Client: The target is a DUF2288 domain-containing protein, with this sequence: MKPGFSAKMPAFLLTDFLRIPPMTDQTSTLYAKLLGETAIIEWKALERFWAKGDLIWVDPNLDLIAVAEAMAENRSEIFAKWRSDGTVGPVSAEQALDLQSRDPEIWAVVVSPFIVIQVKGQEEA

The starting binder is this nanobody: QLQLVESGGGLVQAGGSMRLSCAASRNVEYIWVGWHRQAPGKQRELVAKILGDSTNYADSVKGRFTISRDNTKNTVYLQMNSLKVEDTAVYYCAALRLPSPDTYWGQGTQVTVSS

In silico complex, binder last:
Amino acid sequence: MKPGFSAKMPAFLLTDFLRIPPMTDQTSTLYAKLLGETAIIEWKALERFWAKGDLIWVDPNLDLIAVAEAMAENRSEIFAKWRSDGTVGPVSAEQALDLQSRDPEIWAVVVSPFIVIQVKGQEEA
Amino acid sequence: QLQLVESGGGLVQAGGSMRLSCAASRNVEYIWVGWHRQAPGKQRELVAKILGDSTNYADSVKGRFTISRDNTKNTVYLQMNSLKVEDTAVYYCAALRLPSPDTYWGQGTQVTVSS
């Protein structure tokens, strides 16, 4: 693997990534709102919503907030594509059992009537 | 793991044009991808970013630079027109997904604008 080809960077560069001054509309108001409403939650708190069919799972390689925003804006074409690709969709029974067993940290954001979730990266022992 | 490879840099005369490419190892339509630059002795600055259909630009490049994405090639482009000597820098492609903020960077490509 070639050095410097692709590497993680220190956290301070994250805030620089999101800012491009002086642009008032560079990140949508809805995106920012959804990001601020996103929280860590445990499976036990989500289980009742899974039973009602209200949970939408998002692949860890997608930006959770972008998916939530697309849902809130009724962007049905891209949502249909994600469903077809298997990267966004209802939480299956097999996934629910896995989440119950592993009890990982889960990012969640509400896009009524759904809760859109994404498993946070696996914790290191 | 997401891998990013930049290409397309080089030497160009002021007023000229150049296109940079950032090839990703997977689809990047719905994660943030941006171009940053760092001139000698300066802090690294974000010049353009794209997520889905949304694009944003720094004021210093607005109207001259265009960021775009070809999802069939998993490639993000930076078209740079009306180049100025002040645009001379190493240009880096970077990707970010939220809320778990892992940032991935390419190795960079040199752009040199001669007067």

Consultant: Every structure and binding effect here is a computed prediction, not a measurement.

Client: What does G34F+A58D do to the nanobody?

Consultant: It brings a large predicted loss, with no reliable binding pose. G34 in CDR1 only grazes target F17, and A58 in CDR2 brushes target I20 and P21. A new ring may crowd F17, or a charge may sit badly beside nonpolar residues, but the paired edits can't be judged separately here.

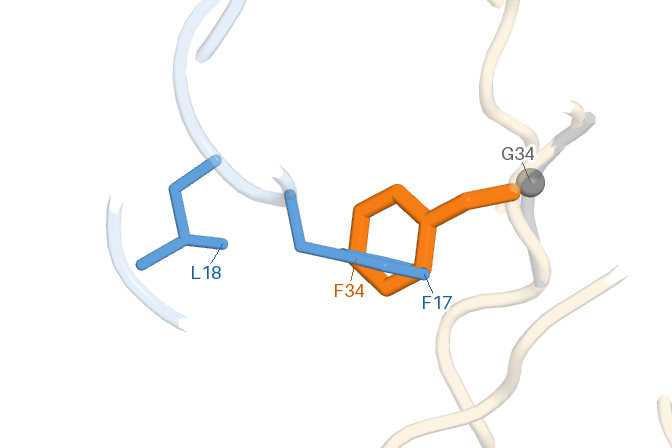
G34F on the parent's pose near target F17 and L18, with the old side chain gray, the new one orange and target residues blue. Only one of the repeated predictions is pictured each time, with dashes for its possible hydrogen bonds; only those that persist from model to model count as bonds in the text.

Client: What about T103Y, in CDR3?

Consultant: That is also a large predicted loss. The parent's T103 shares a backbone hydrogen bond with target M9, while the mutant has no dependable placement. Tyrosine has the same backbone groups, so its bulk or different conformational preferences may disturb the pairing.

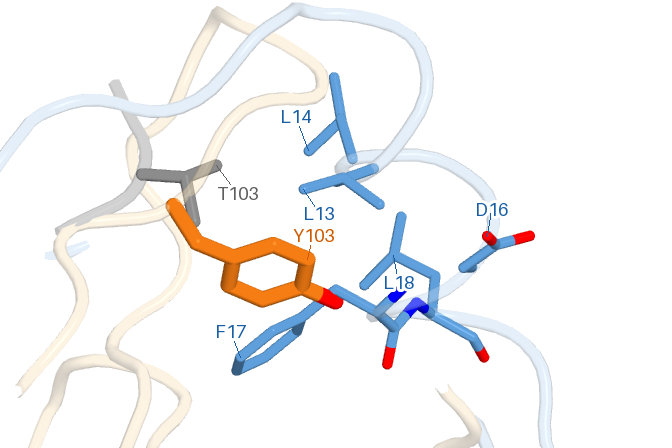
T103Y on the parent's pose, near target L13, L14 and F17.

Client: And K49F, in CDR2?

Consultant: The predicted loss is large. K49 hydrogen-bonds to target T27 and the backbone of L18, and rests against I20. Phenylalanine offers a nonpolar surface but no side-chain hydrogen bond donor, which may be why no convincing complex emerges.

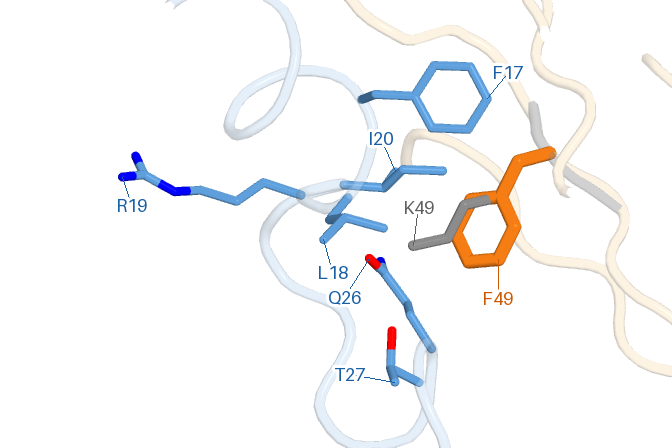
K49F on the parent's pose, near target L18, I20 and T27.

Client: How does W32F+N56D fare?

Consultant: It takes a large predicted loss, and its pose is uncertain. W32 in CDR1 lies against target F17, L18 and Y31 and hydrogen-bonds to Y31, while N56 in CDR2 touches target Q26. Phenylalanine lacks tryptophan's reach and ring NH, and aspartate adds a charge. Either could matter.

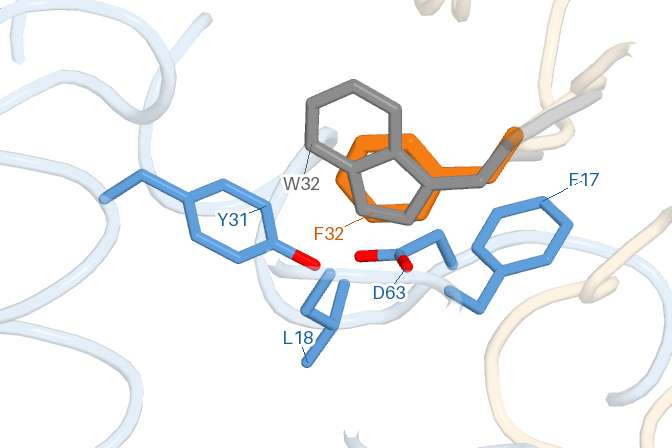
W32F on the parent's pose, near target F17, L18 and Y31.

Client: What happens with G34N alone?

Consultant: Another large predicted loss follows. The glycine's light touch on target F17 gives way to an unresolved pose. Both mutants with a side chain here fare badly, suggesting that space is tight or that the nanobody needs glycine's flexibility.

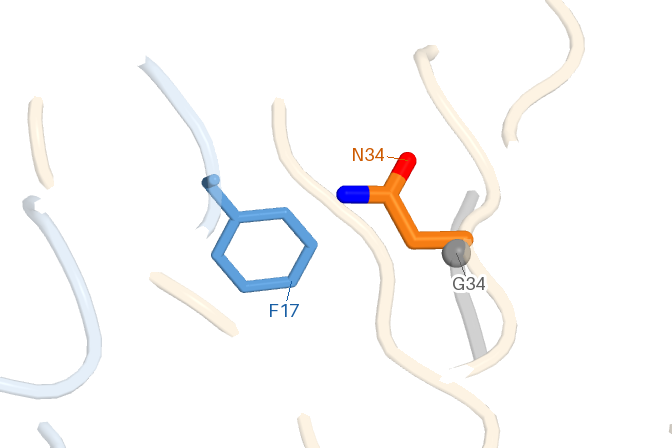
G34N beside target F17.

Client: What about L96Y, in CDR3?

Consultant: This is a predicted gain, and the mutant becomes the parent. L96 sits against target L14, F17 and L18, whereas Y96 meets L13 in a shifted pose. Binder L51 picks up target D63, while binder W32 and A94 lose L18 and F17, respectively. The larger ring may favor a different seating, though the contacts alone don't explain the gain.

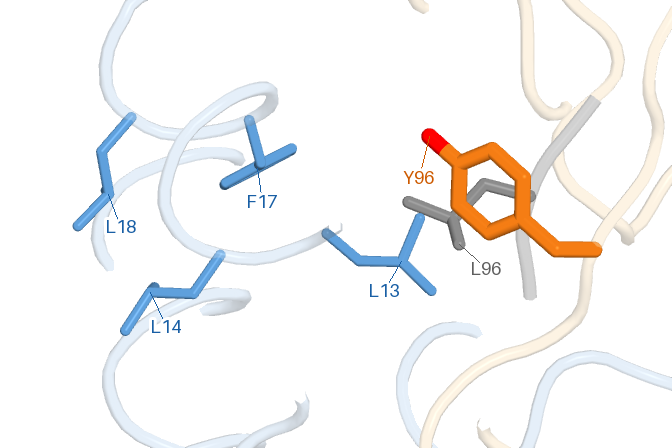
L96Y with target L13, L14, F17 and L18.

Client: On that parent, what does I31T do?

Consultant: It causes a large predicted loss. I31 in CDR1 leans on target L62, and with threonine the binder can't be placed reliably. Threonine keeps the branched shape but is smaller and polar, probably a poor partner for leucine.

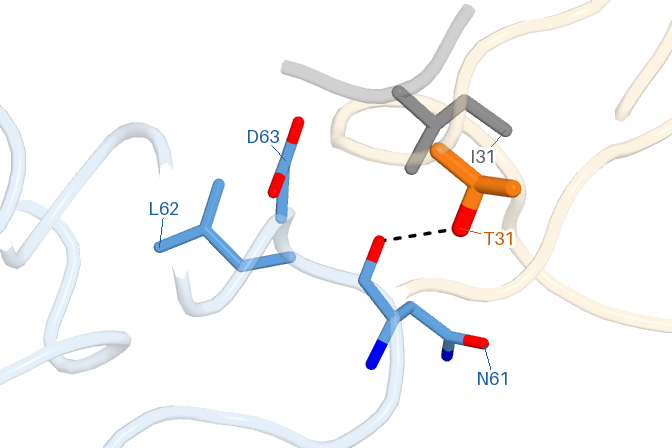
I31T with target N61, L62 and D63.

Client: And R97I, in CDR3?

Consultant: Again the prediction is a large loss. R97 hydrogen-bonds to the backbone of target P60 and lies along P60 through D63. Isoleucine has neither that reach nor side-chain donors, which plausibly accounts for the lack of a trustworthy pose.

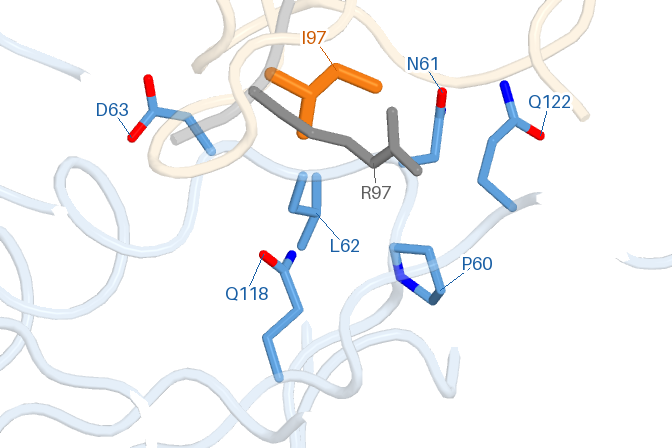
R97I with target P60, N61, L62 and D63.

Client: What about its neighbor, L98A?

Consultant: Predicted binding is essentially unchanged, so the parent stays. L98 contacts target Y31 and L35, and its backbone hydrogen-bonds to D63 and L64. Alanine keeps both bonds but touches target I65 instead. As the pose moves, binder E29 gains a salt bridge to target K81, and binder W32 loses its packing against Y31. The backbone seems to matter more here than leucine's side chain.

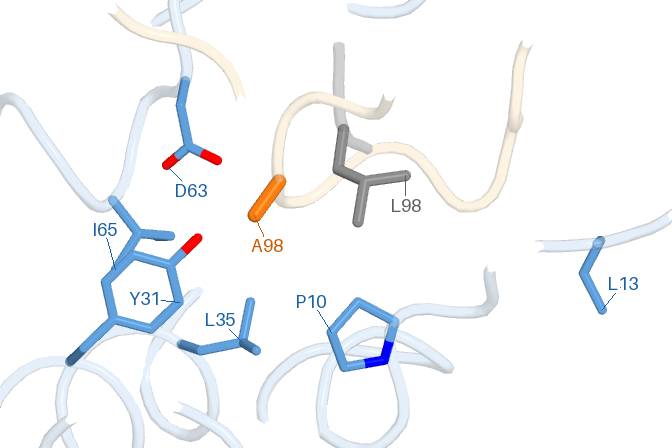
L98A with target Y31, L35, D63 and I65.

Client: How does Y30I+I31V come out?

Consultant: As a large predicted loss, without a credible pose. In CDR1, Y30 pairs its backbone with target D63 and nestles against I78 and W82, while I31 meets target L62. Both edits shrink side chains that cover hydrophobic residues, and either could be responsible.

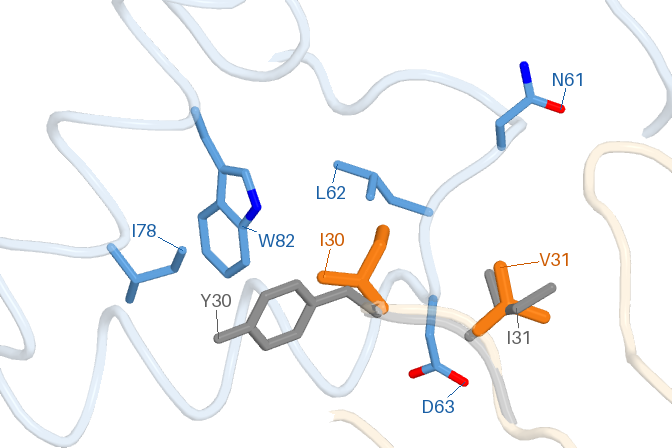
Y30I+I31V on the parent's pose, near target L62, D63, I78 and W82.

Client: What does L98N do?

Consultant: It yields a predicted gain and joins L96Y in the parent. The pose shifts, but N98 retains the backbone bonds to target D63 and L64 and the contact with L35. Where leucine simply rests against target Y31, asparagine hydrogen-bonds to it. That polar partnership is a likely source of the gain.

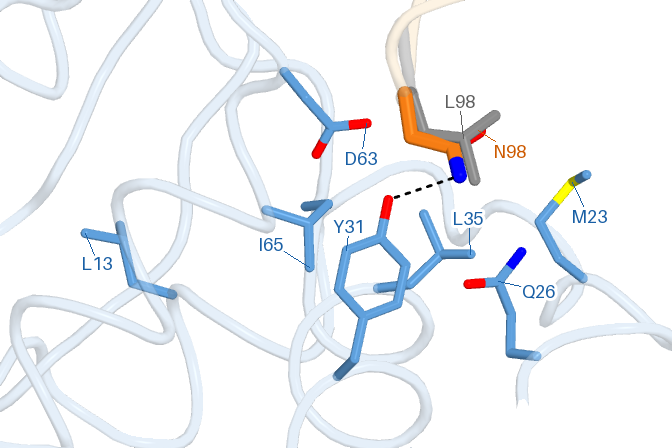
L98N with target Y31, L35 and D63.

Client: And I31T on this new parent?

Consultant: It remains a large predicted loss. Isoleucine's contact with target L62 disappears, and threonine finds no steady partner. The binder shifts, its W32 and L51 losing their packing against target Y31 and A66, respectively. The same result in two parents suggests that this position needs hydrophobic bulk.

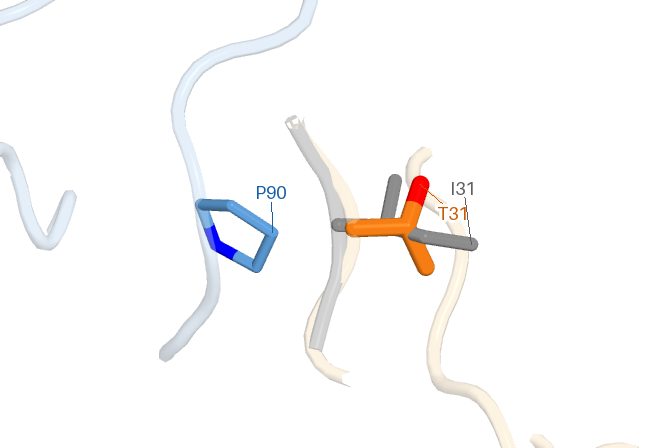
I31T with target P90, the parent overlaid on the mutant's pose.

Client: What about P99A, in CDR3?

Consultant: A large loss is predicted, and the pose becomes unreliable. The parent's P99 fits against target T38, L64 and W107. Alanine removes the ring, probably costing both that fit and the rigidity beside binder residue 98's backbone bonds.

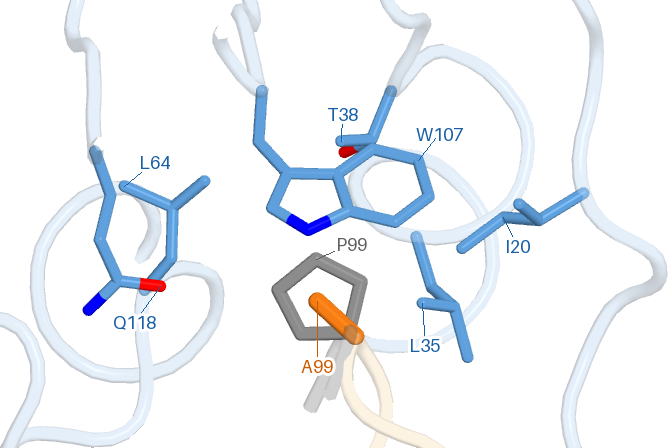
P99A on the parent's pose, near target T38, L64 and W107.

Client: How does N56D+N98M compare?

Consultant: It shows a predicted loss. N56, which contacts target T27 in this parent, becomes an aspartate that only skims M23. M98 keeps the backbone bonds and touches target I20, Y31 and L35, but gives up the hydrogen bond to Y31. Binder K49 also reaches M23 as the pose shifts. The missing bond may outweigh the added packing, although the new charge at 56 could contribute too.

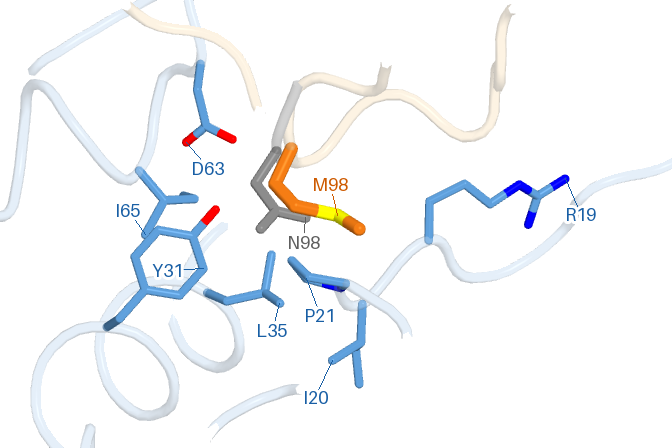
N98M with target I20, Y31 and L35, the parent overlaid on the mutant's pose.

Client: What about L51I+G52A, in CDR2?

Consultant: The pair gives a predicted gain and is carried into the parent. I51 touches target D63 and A66 just as leucine does, and residue 52 has no steady contact before or after. The pose adjusts, however, so binder Y30 reaches A66 and binder D53 forms a salt bridge with target R75. The edits may reshape or stiffen the loop, but neither can be credited alone.

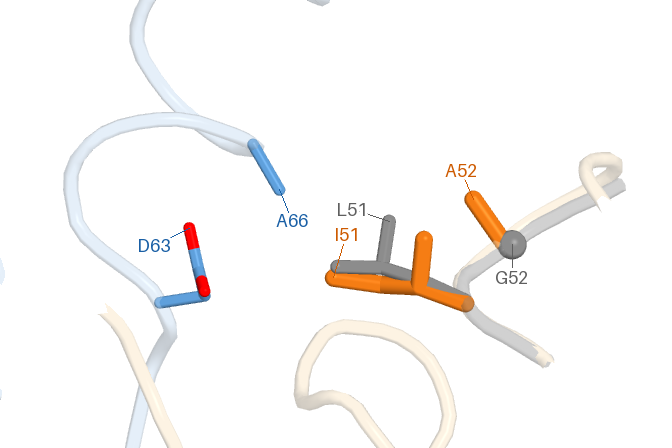
L51I+G52A with target D63 and A66, the parent overlaid on the mutant's pose.

Client: And N98W?

Consultant: That produces a large predicted loss. N98 hydrogen-bonds to target Y31, touches L35 and holds D63 and L64 through its backbone, whereas the mutant has no clear pose. Since alanine, leucine, asparagine and methionine all preserve those backbone bonds, tryptophan is probably too bulky.

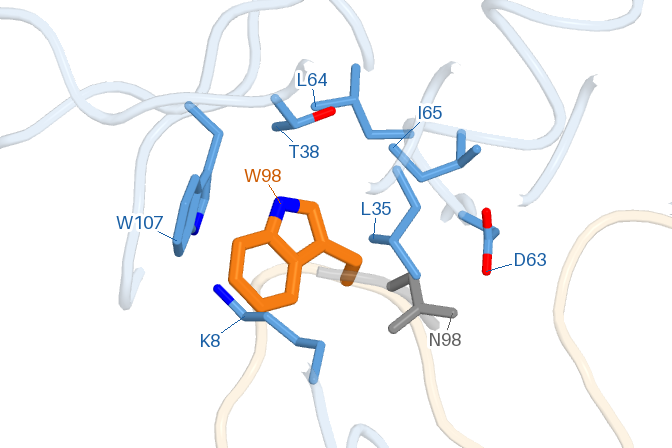
N98W on the parent's pose, near target L35, D63 and L64.

Client: Which design is best overall?

Consultant: The one carrying L51I+G52A+L96Y+L98N, a large predicted gain over the start with a confidently modelled interface. Its sequence is: QLQLVESGGGLVQAGGSMRLSCAASRNVEYIWVGWHRQAPGKQRELVAKIIADSTNYADSVKGRFTISRDNTKNTVYLQMNSLKVEDTAVYYCAAYRNPSPDTYWGQGTQVTVSS

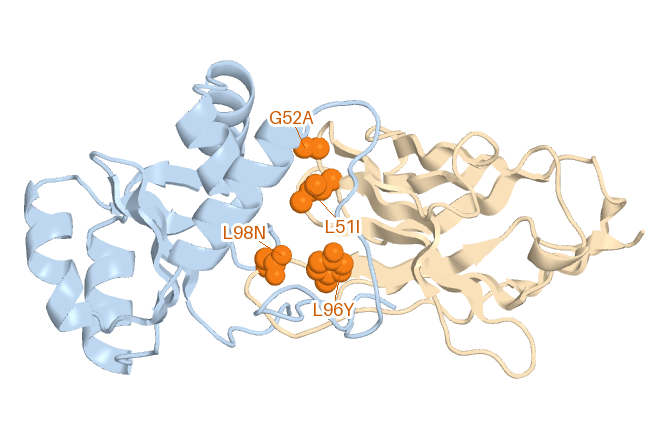
The whole final complex, with the target pale blue, the binder pale orange and side chains that differ from the start as orange spheres.

Client: So what does this target want from a binder?

Consultant: The predictions favor a grip on the target's stretch from P60 to A66. Binder Y30 and N98 supply backbone hydrogen bonds there, and the surrounding side chains match their neighbors. That means an aromatic at 30 against target I78 and W82, hydrophobic isoleucine at 31 against L62, a long donor at 97 reaching P60, and proline at 99 against L64 and W107. Target Y31 takes hydrogen bonds from binder W32 and a compact amide at 98. Salt bridges link binder D53 to target R75, and binder R26 and R97 to target E124.

They also favor tyrosine at binder position 96 and the I51 and A52 pair, perhaps for how they seat the loops. They disfavor threonine at 31, isoleucine at 97, a bulky ring at 98 and removing the proline at 99. In the starting binder, they also argue against enlarging G34 or putting aromatics at 49 or 103, although those positions are not among the final design's modelled contacts.